# Substitutions in a nanobody designed against thymidylate kinase

The target is thymidylate kinase, the enzyme that phosphorylates dTMP to dTDP. The site spans loops and neighbouring helices, combining hydrophobic side chains, acidic residues and exposed backbone.

Target sequence: MNLEKKLTEGSNIVFITLEGPNGVGKTTVINTVSEKLFELGFDVFLTKEPTKSNLGDFLKNSEESYQGKCLACIAAADRYFHIEQEVLPALSKGKLVISDRYVESSLVLQRLDGCTIEFIWGLHSQIFIPDLSIILVAKPLILSQRLAARKSKLSRFEKTETRERELRFYRQAGKFLSQHDFNVLVLKNESASVDKVADRIVKKIQELHQQRNGGDS

Starting nanobody sequence: QVQLVESGGGLVQAGGSLRLSCAASGSISSIRSMGWYRQAPGKERELVAAIFKQGIIIYADSVKGRFTISRDNAKNTVYLQMNSLKPEDTAVYYCNFQLFDSSGGIVSLPSYWGKGTPVTVSS

The predicted pose of the binder on its target:
């Protein structure tokens, strides 16, 4: 049998973001999507924000000490670092890039933190626009149940009282970004198995990647 | 509804230069990216360079420092200056435009391809 298929898919520029409130199952969906894409021959680069850098670590450590415009600026700085140091280099090597969090997170978390959309978006006028922005959602009760099962300490952004606002802001961020050249796909992740959600994502990624007929010129 | 016409290919000695251009015609309203891909015999089509709406440029590692992409947005034209050419750069070079299409709720990113312009680099 021919094994060439896994080496054939590295030539297109594809940048995907995957987003959603804490507890929605992002990690499981990302891992499942990545495995399915690998089986289809894609060279997948998984990355996340905050970055694994001094700046990204500072951002993580700053979430409980800083707020408002200050925290928004720190998050935007780490995001531009992420684009320049991880996303663009991986794309130049022909990898399919999936980022766990991107500008969508700031349009939610810094909004919860009191910043306006105009201020947050003004910080991001020169970001790299992804080919697909995936926003996972689930009912607040499901989010609460999944977070309670994790046994990790909750950040101030993960507390129960903000979940309904967080979901509302994710939907608003999706709508806002769709008006600003983003390709947004909102998906419910409420079942015990992520396979259906992952299959929809993989199918959409395949559609974006296809180069059938070399173009219509 | 978009047609792409490449020009500037040909035969050149190693170490030489070529300049490719690609002009788009038709109804062009919202461009996400303009770029160049290449396909050598027996190989898959690969990225060479792309320039995005916000001015972000991506080069394949194999051409960084030797090739320069640029654009003229008023003419819907993208260029590729290829310097220090090597025999390994021999390929058919394809122009690609990708547009934003926001109709129908879920945005798609339709692509248009030129017919290709051959580049041969002799040793």
């Amino acid at each position: 049998m021919n094994l060439e298929k896994k080496l054939t898919e590295g030539s297109n520029i594809v940048f995907i973001t995957l987003e959603g409130p804490n507890g929605v199952g992002k990690t499981t969906v990302i891992n499942t999507v990545s495995e399915k894409l690998f089986e289809l021959g894609f060279d997948v680069f998984l990355t996340k924000e905050p970055t694994k850098s001094n700046l990204g670590d500072f951002l993580k450590n700053s979430e409980e000490s800083y707020q408002g415009k200050c925290l928004a600026c720190i998050a935007a700085a780490d995001r531009y670092f992420h684009i320049e140091q991880e996303v663009l280099p991986a794309l130049s090597k022909g990898k399919l890039v999936i980022s766990d969090r991107y500008v969508e997170s700031s349009l939610v978390l810094q909004r919860l933190d009191g910043c306006t959309i105009e201020f947050i978006w003004g910080l991001h006028s020169q970001i790299f626009i992804p080919d697909l922005s995936i926003i996972l959602v689930a009912k607040p009760l499901i989010l609460s149940q999944r977070l309670a099962a994790r046994k990790s300490k909750l950040s101030r952004f993960e507390k129960t009282e903000t979940r309904e606002r967080e979901l509302r802001f994710y939907r608003q961020a999706g709508k806002f970004l769709s008006q600003h050249d983003f390709n947004v796909l909102v998906l419910k992740n409420e079942s015990a198995s992520v396979d259906k959600v992952a299959d929809r994502i993989v199918k959409k990624i395949q559609e974006l990647h296809q180069q059938r007929n070399g173009g219509d010129s | 509804q978009v047609q792409l016409v490449e020009s500037g290919g040909g035969l050149v000695q190693a170490g030489g230069s070529l300049r490719l251009s690609c002009a788009a015609s038709g109804s062009i309203s919202s461009i996400r990216s303009m770029g160049w891909y290449r396909q050598a015999p027996g190989k898959e089509r690969e990225l060479v360079a792309a320039i995005f709406k916000q001015g972000i440029i991506i080069y394949a590692d194999s051409v960084k420092g030797r090739f320069t992409i640029s654009r003229d947005n008023a003419k819907n034209t993208v260029y590729l200056q290829m310097n220090s050419l090597k025999p390994e750069d021999t390929a058919v070079y394809y122009c690609n435009f990708q547009l934003f299409d926001s109709s129908g709720g879920i945005v798609s990113l339709p692509s248009y391809w030129g017919k290709g312009t051959p580049v041969t680099v002799s040793s």

Numbering is sequential along each chain, not by an antibody scheme. All structures and binding changes are computational predictions, unconfirmed by measurement. Each trial modifies the working design, the best variant so far.

## Trial 1: p.Gln98Gly

Relative to the starting design, p.Gln98Gly strengthens the predicted association. In CDR3, Gln98 only grazes target Asp131, and glycine makes no lasting contact. The contacts do not explain the gain, though relief of crowding is possible. The substitution is carried forward.

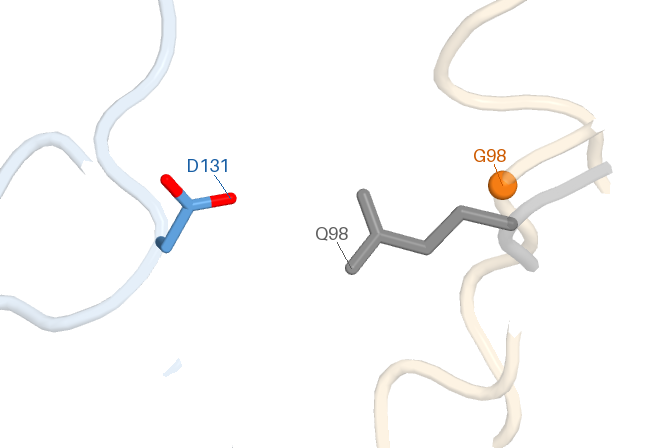
p.Gln98Gly beside target Asp131, with the old side chain gray, the new one orange and target residues blue. These views use one predicted model apiece and draw its polar contacts as dashes; the text goes by what most predictions agree on, which may be fewer bonds.

## Trial 2: p.Gln54Gly, p.Ser102Ile, p.Pro110Tyr

Compared with the working design, the binder carrying p.Gln54Gly, p.Ser102Ile and p.Pro110Tyr shows a large loss of predicted affinity. CDR2 position 54 gives up its packing against target Ile129, while CDR3 position 102 stays out of steady contact. Also in CDR3, Pro110 brushes target Gln211, whereas tyrosine hydrogen-bonds to target Gln210 and meets Arg212. The pose shifts, and no single cause can be assigned.

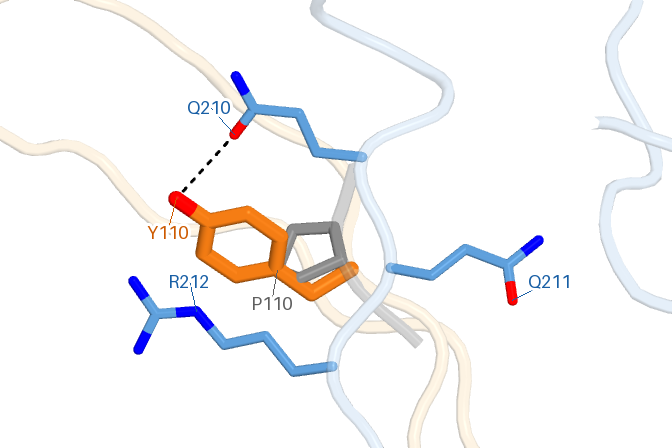
p.Pro110Tyr near target Gln210, Gln211 and Arg212, with the old binder superimposed on the new pose.

## Trial 3: p.Ile56Val, p.Ile58Tyr, p.Leu109Met

In brief, the prediction for p.Ile56Val, p.Ile58Tyr and p.Leu109Met is far worse. The two CDR2 isoleucines cover a hydrophobic target patch including Ile13, Leu88 and Phe128, and CDR3 Leu109 lies against target Asp131 and Leu208. The variant cannot be placed reliably, so disrupted packing is only an inference.

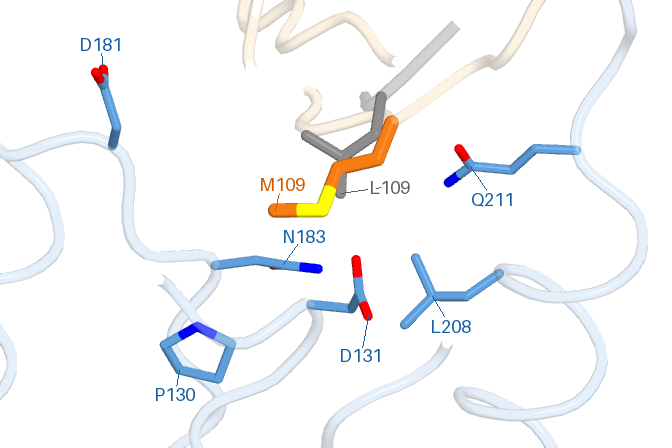
p.Leu109Met with target Asp131, Leu208 and Gln211.

## Trial 4: p.Gln54Gly, p.Phe100Tyr, p.Ile106Thr

For p.Gln54Gly, p.Phe100Tyr and p.Ile106Thr, modelled binding shows a large loss relative to the working design. In CDR3, Tyr100 keeps phenylalanine's packing against target Asp181 and Phe182 and adds hydrogen bonds to their backbones. Position 106 has no stable contact either way. Gly54 again loses target Ile129, making it a suspect.

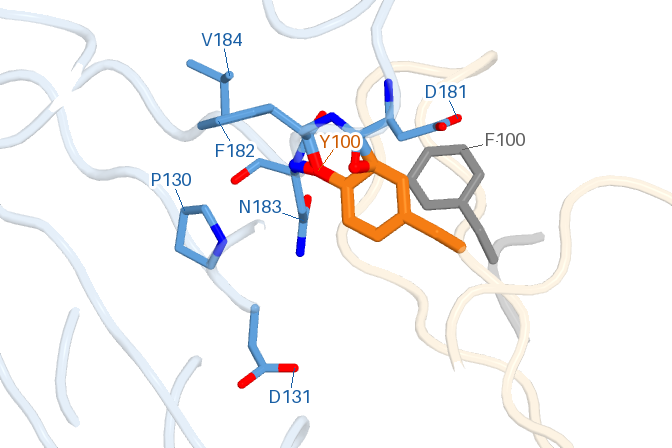
p.Phe100Tyr with target Asp181, Phe182 and Asn183.

## Trial 5: p.Ile56Asn

In the p.Ile56Asn variant, predicted binding is weaker than in the working design. Isoleucine touches target Leu88 and Phe128, but asparagine retains only Phe128. A polar amide probably covers this hydrophobic surface less well in this design.

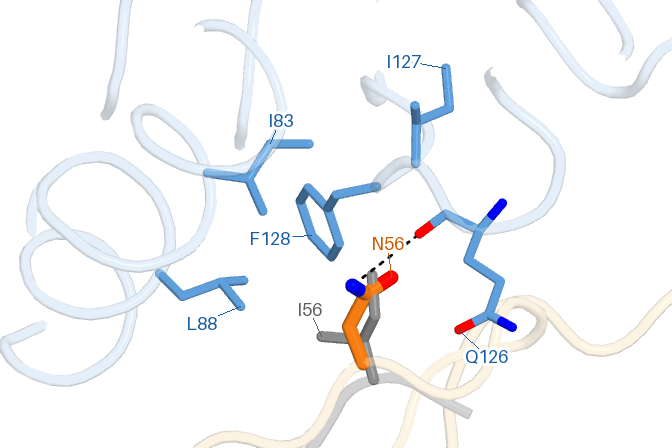
p.Ile56Asn with target Leu88 and Phe128.

## Trial 6: p.Leu109Ala

Relative to the working design, p.Leu109Ala greatly weakens the predicted association. The backbone hydrogen bond to target Gln211 survives, but packing against target Asp131 and Leu208 disappears and the pose moves. A larger side chain here appears to anchor CDR3.

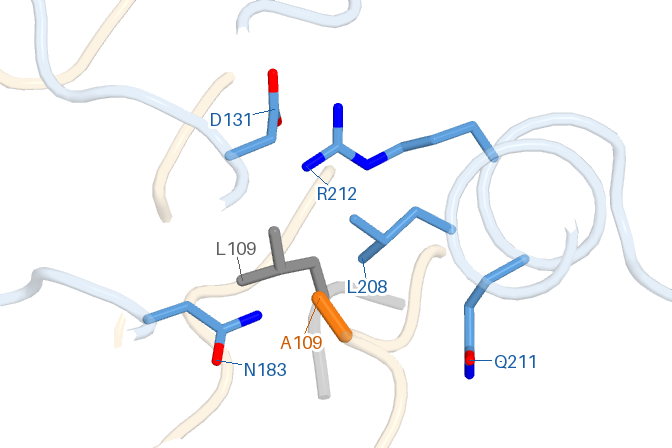
p.Leu109Ala with target Asp131, Leu208 and Gln211.

## Trial 7: p.Arg32Leu, p.Phe52Leu, p.Gln54Phe

The binder carrying p.Arg32Leu, p.Phe52Leu and p.Gln54Phe shows a large loss of computed affinity. In the working design, CDR1 Arg32 forms a salt bridge with target Asp131, CDR2 Phe52 rests on target Ile13 and Phe128, and Gln54 meets target Ile129. Losing the charge pair or the packing could matter, but the variant has no dependable pose to inspect.

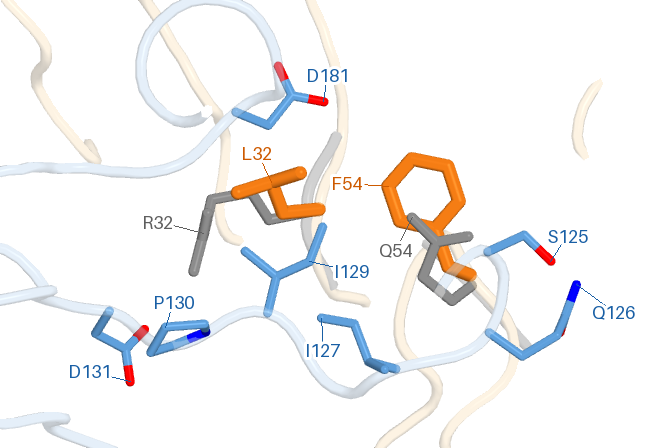
p.Arg32Leu and p.Gln54Phe near target Ile129 and Asp131, with the variant superimposed on the earlier pose.

## Trial 8: p.Arg32Tyr, p.Asn96Asp, p.Ser111Arg

In short, p.Arg32Tyr, p.Asn96Asp and p.Ser111Arg together are predicted to be much worse. Tyrosine cannot reproduce the salt bridge to target Asp131. CDR3 Asn96 skims target Arg212 and Ser111 lies against it, so an arginine at 111 might be repelled. Without a reliable pose, both explanations remain tentative.

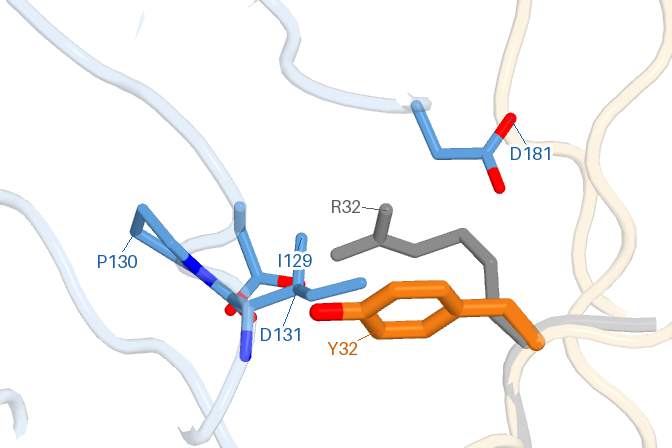
p.Arg32Tyr near target Asp131 and Asp181, with the variant superimposed on the earlier pose.

## Trial 9: p.Pro110Tyr

For p.Pro110Tyr alone, modelled binding shows a loss relative to the working design. Tyrosine again engages target Gln210 and Arg212, and again the pose shifts. Binder Ile58 loses target Ile13 and Leu91, and binder Phe100 loses target Asp181. Proline makes little contact itself but may hold the loop in a useful shape.

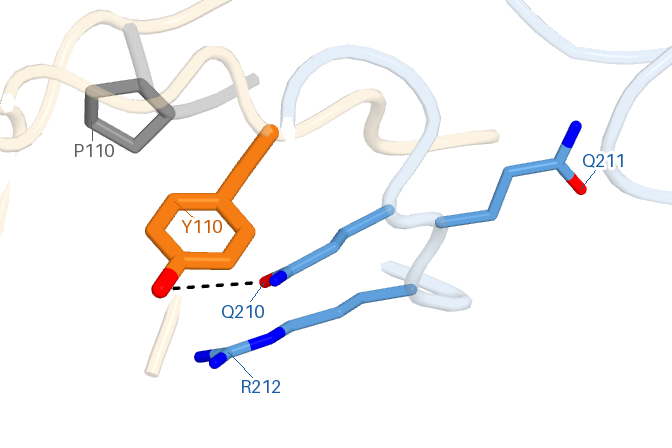
p.Pro110Tyr with target Gln210, Gln211 and Arg212.

## Trial 10: p.Ile58Leu

In the p.Ile58Leu variant, predicted binding is about as strong as in the working design. Leucine keeps target Ile13 and Leu88 while losing Leu91, Ser92 and Phe128, suggesting that the retained hydrophobic contacts suffice. The working design keeps Ile58.

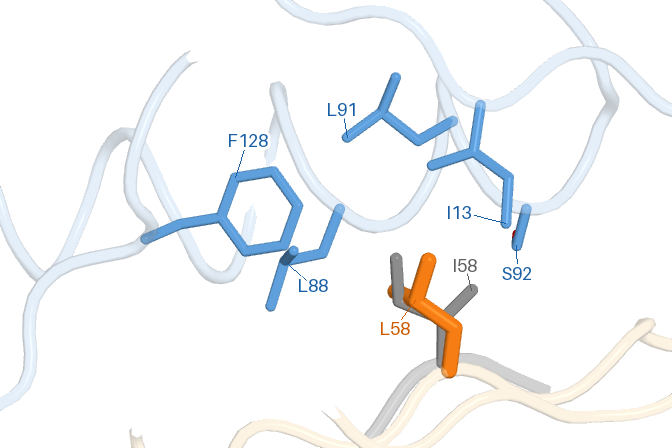
p.Ile58Leu with target Ile13, Leu88, Leu91, Ser92 and Phe128.

## Trial 11: p.Ile56Asn, p.Phe100Arg, p.Leu109Tyr

Relative to the working design, p.Ile56Asn, p.Phe100Arg and p.Leu109Tyr strengthen the predicted association. Tyr109 preserves leucine's contacts, adds a hydrogen bond to the target Asp131 backbone and reaches target Arg212. Arg100 trades packing against target Phe182 for hydrogen bonds to the backbones of target Asp181 and Phe182. Asn56, unfavorable alone, here touches both target Leu88 and Phe128.

Large side chains with hydrogen-bond donors plausibly suit this exposed backbone, but the gain cannot be credited to any one substitution. All three are carried forward.

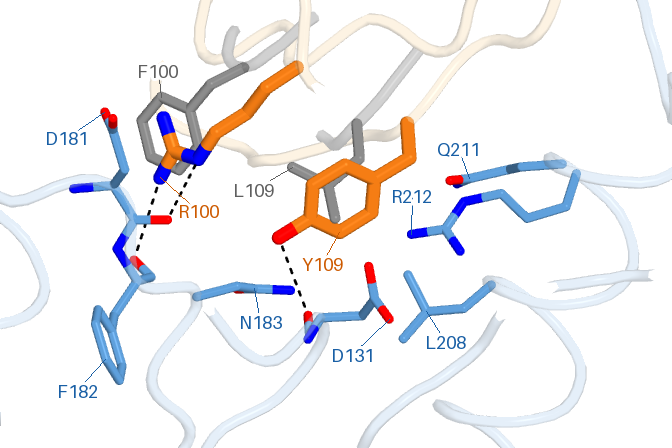
p.Leu109Tyr and p.Phe100Arg with target Asp131, Asp181, Phe182, Leu208 and Arg212.

## Trial 12: p.Gln54Gly

Compared with the new working design, the binder carrying p.Gln54Gly shows a large loss of predicted affinity. Glutamine lies against target Gln126 and Ile129, whereas glycine scarcely reaches Gln126. Lost packing, perhaps with added loop flexibility, is the likely cause and may also contribute in trials 2 and 4.

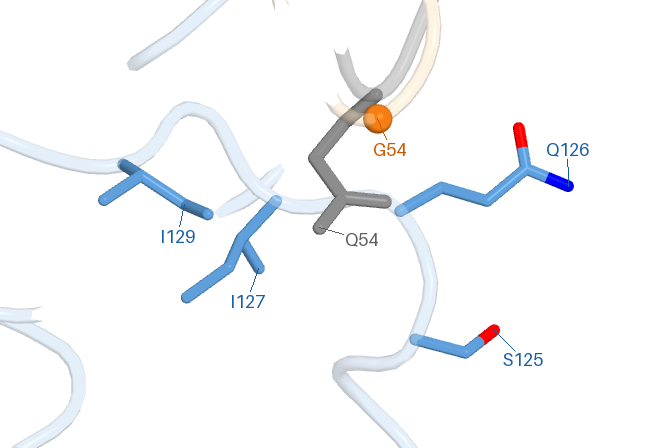
p.Gln54Gly with target Gln126 and Ile129.

## Trial 13: p.Gln54Gly, p.Ile58Leu, p.Ser111Asn

In sum, the prediction for p.Gln54Gly, p.Ile58Leu and p.Ser111Asn is far worse. The variant's placement is too uncertain to define new contacts. Removing the Gln54 side chain from target Gln126 and Ile129 could be enough, since Leu58 alone is tolerated in trial 10.

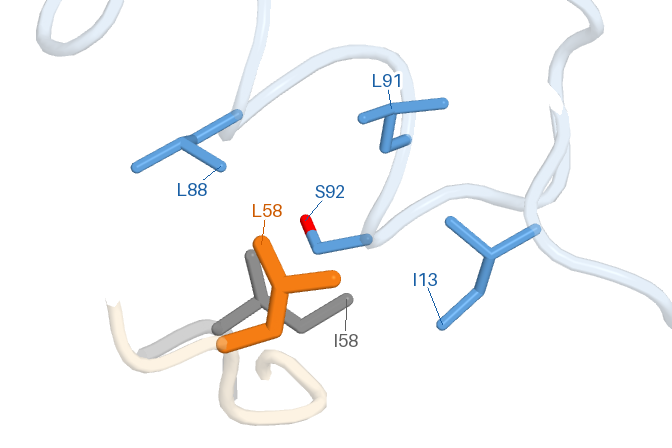
p.Ile58Leu with target Ile13, Leu88, Leu91 and Ser92.

## Trial 14: p.Asp101Tyr, p.Ser102Ile, p.Ser111Asn

For p.Asp101Tyr, p.Ser102Ile and p.Ser111Asn, modelled binding falls far below that of the working design. Binder positions 101 and 102 have no persistent contact before or after, and 111 stays against target Arg212. Binder Arg100 exchanges its hydrogen bonds to the target backbone for a salt bridge with target Asp181. The contacts do not clearly explain the loss, which may reflect altered CDR3 shape.

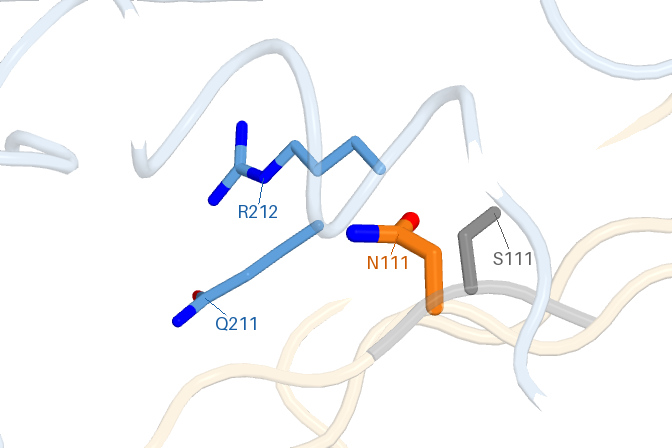
p.Ser111Asn with target Gln211 and Arg212.

## Trial 15: p.Arg32Tyr, p.Val107Ile, p.Tyr109Ser

With p.Arg32Tyr, p.Val107Ile and p.Tyr109Ser, predicted binding is much weaker than in the working design. Tyr32 loses the salt bridge to target Asp131, and Ser109 keeps only its backbone hydrogen bond to target Gln211. Ile107, like valine, contacts target Asn183, so the other two substitutions are likelier causes.

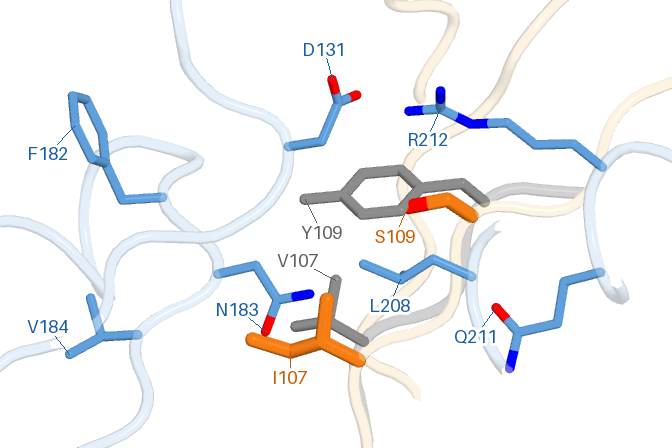
p.Tyr109Ser and p.Val107Ile with target Asp131, Asn183, Leu208 and Gln211.

## Trial 16: p.Tyr109Lys

Relative to the working design, p.Tyr109Lys weakens the predicted association. Lysine loses tyrosine's hydrogen bonds and its contact with target Leu208, only brushing target Asp131 and Arg212 as the pose shifts. A positive charge near the aspartate apparently cannot replace close packing.

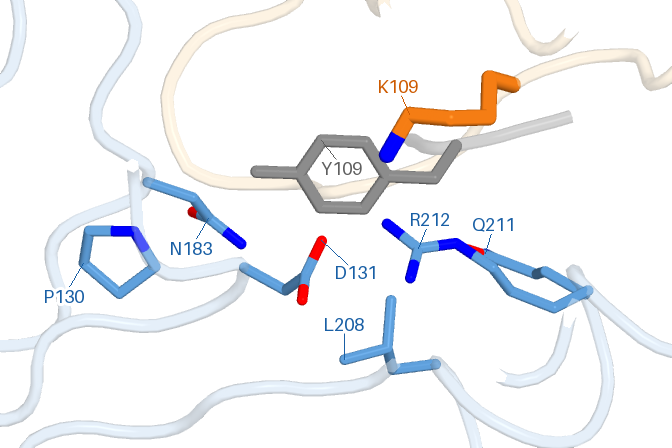
p.Tyr109Lys with target Asp131, Leu208 and Arg212.

## Trial 17: p.Ser111Asn

Compared with the working design, the binder carrying p.Ser111Asn shows essentially no change in predicted affinity. Packing against target Arg212 gives way to a backbone hydrogen bond with it and a hydrogen bond to target Asn12. Meanwhile, binder Arg100 loses its contacts with target Asp181 and Phe182, so the changes may cancel. Ser111 is retained.

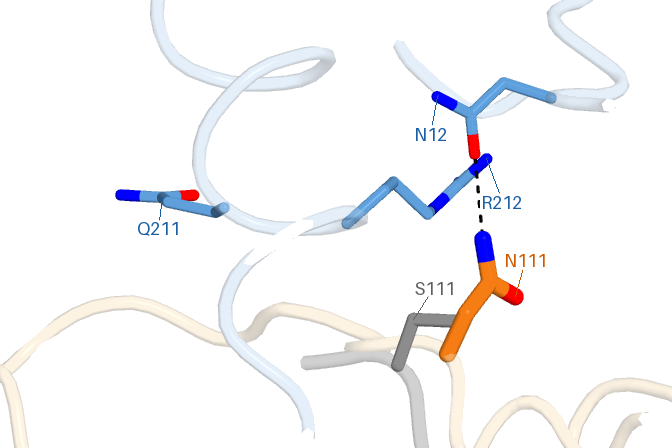
p.Ser111Asn with target Asn12, Gln211 and Arg212.

## Final design

The best design comes from trial 11 and carries p.Ile56Asn, p.Gln98Gly, p.Phe100Arg and p.Leu109Tyr. It is predicted to bind better than the starting design, with moderate confidence in the modelled interface.

Final sequence: QVQLVESGGGLVQAGGSLRLSCAASGSISSIRSMGWYRQAPGKERELVAAIFKQGNIIYADSVKGRFTISRDNAKNTVYLQMNSLKPEDTAVYYCNFGLRDSSGGIVSYPSYWGKGTPVTVSS

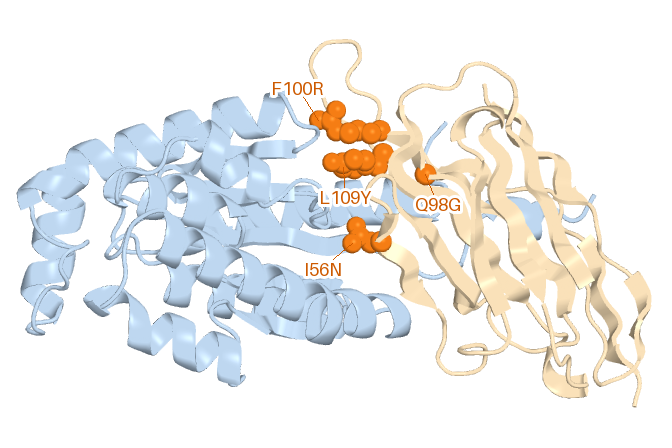
The final complex, with the target pale blue, the binder pale orange and side chains that differ from the start as orange spheres.

## What the target wants from a binder

The predictions most clearly favor a bulky, uncharged residue at binder position 109, tyrosine or leucine, against target Asp131 and Leu208, and glutamine at 54 against target Gln126 and Ile129. They also prefer glycine to glutamine at 98 and proline to tyrosine at 110, although neither makes much contact.

The hydrophobic target patch of Ile13, Leu88 and Phe128 is covered by binder Phe52 and by isoleucine or leucine at 58. Asn56 appears in an improved design only alongside Arg100 and Tyr109, which hydrogen-bond to the target backbone. Binder Arg32, paired with target Asp131, seems worth keeping, although it is never changed alone.

The predictions disfavor glycine at 54 and small residues or lysine at 109. They also suggest caution with CDR3 positions that lack contacts, and with new hydrogen bonds that come at the cost of existing packing.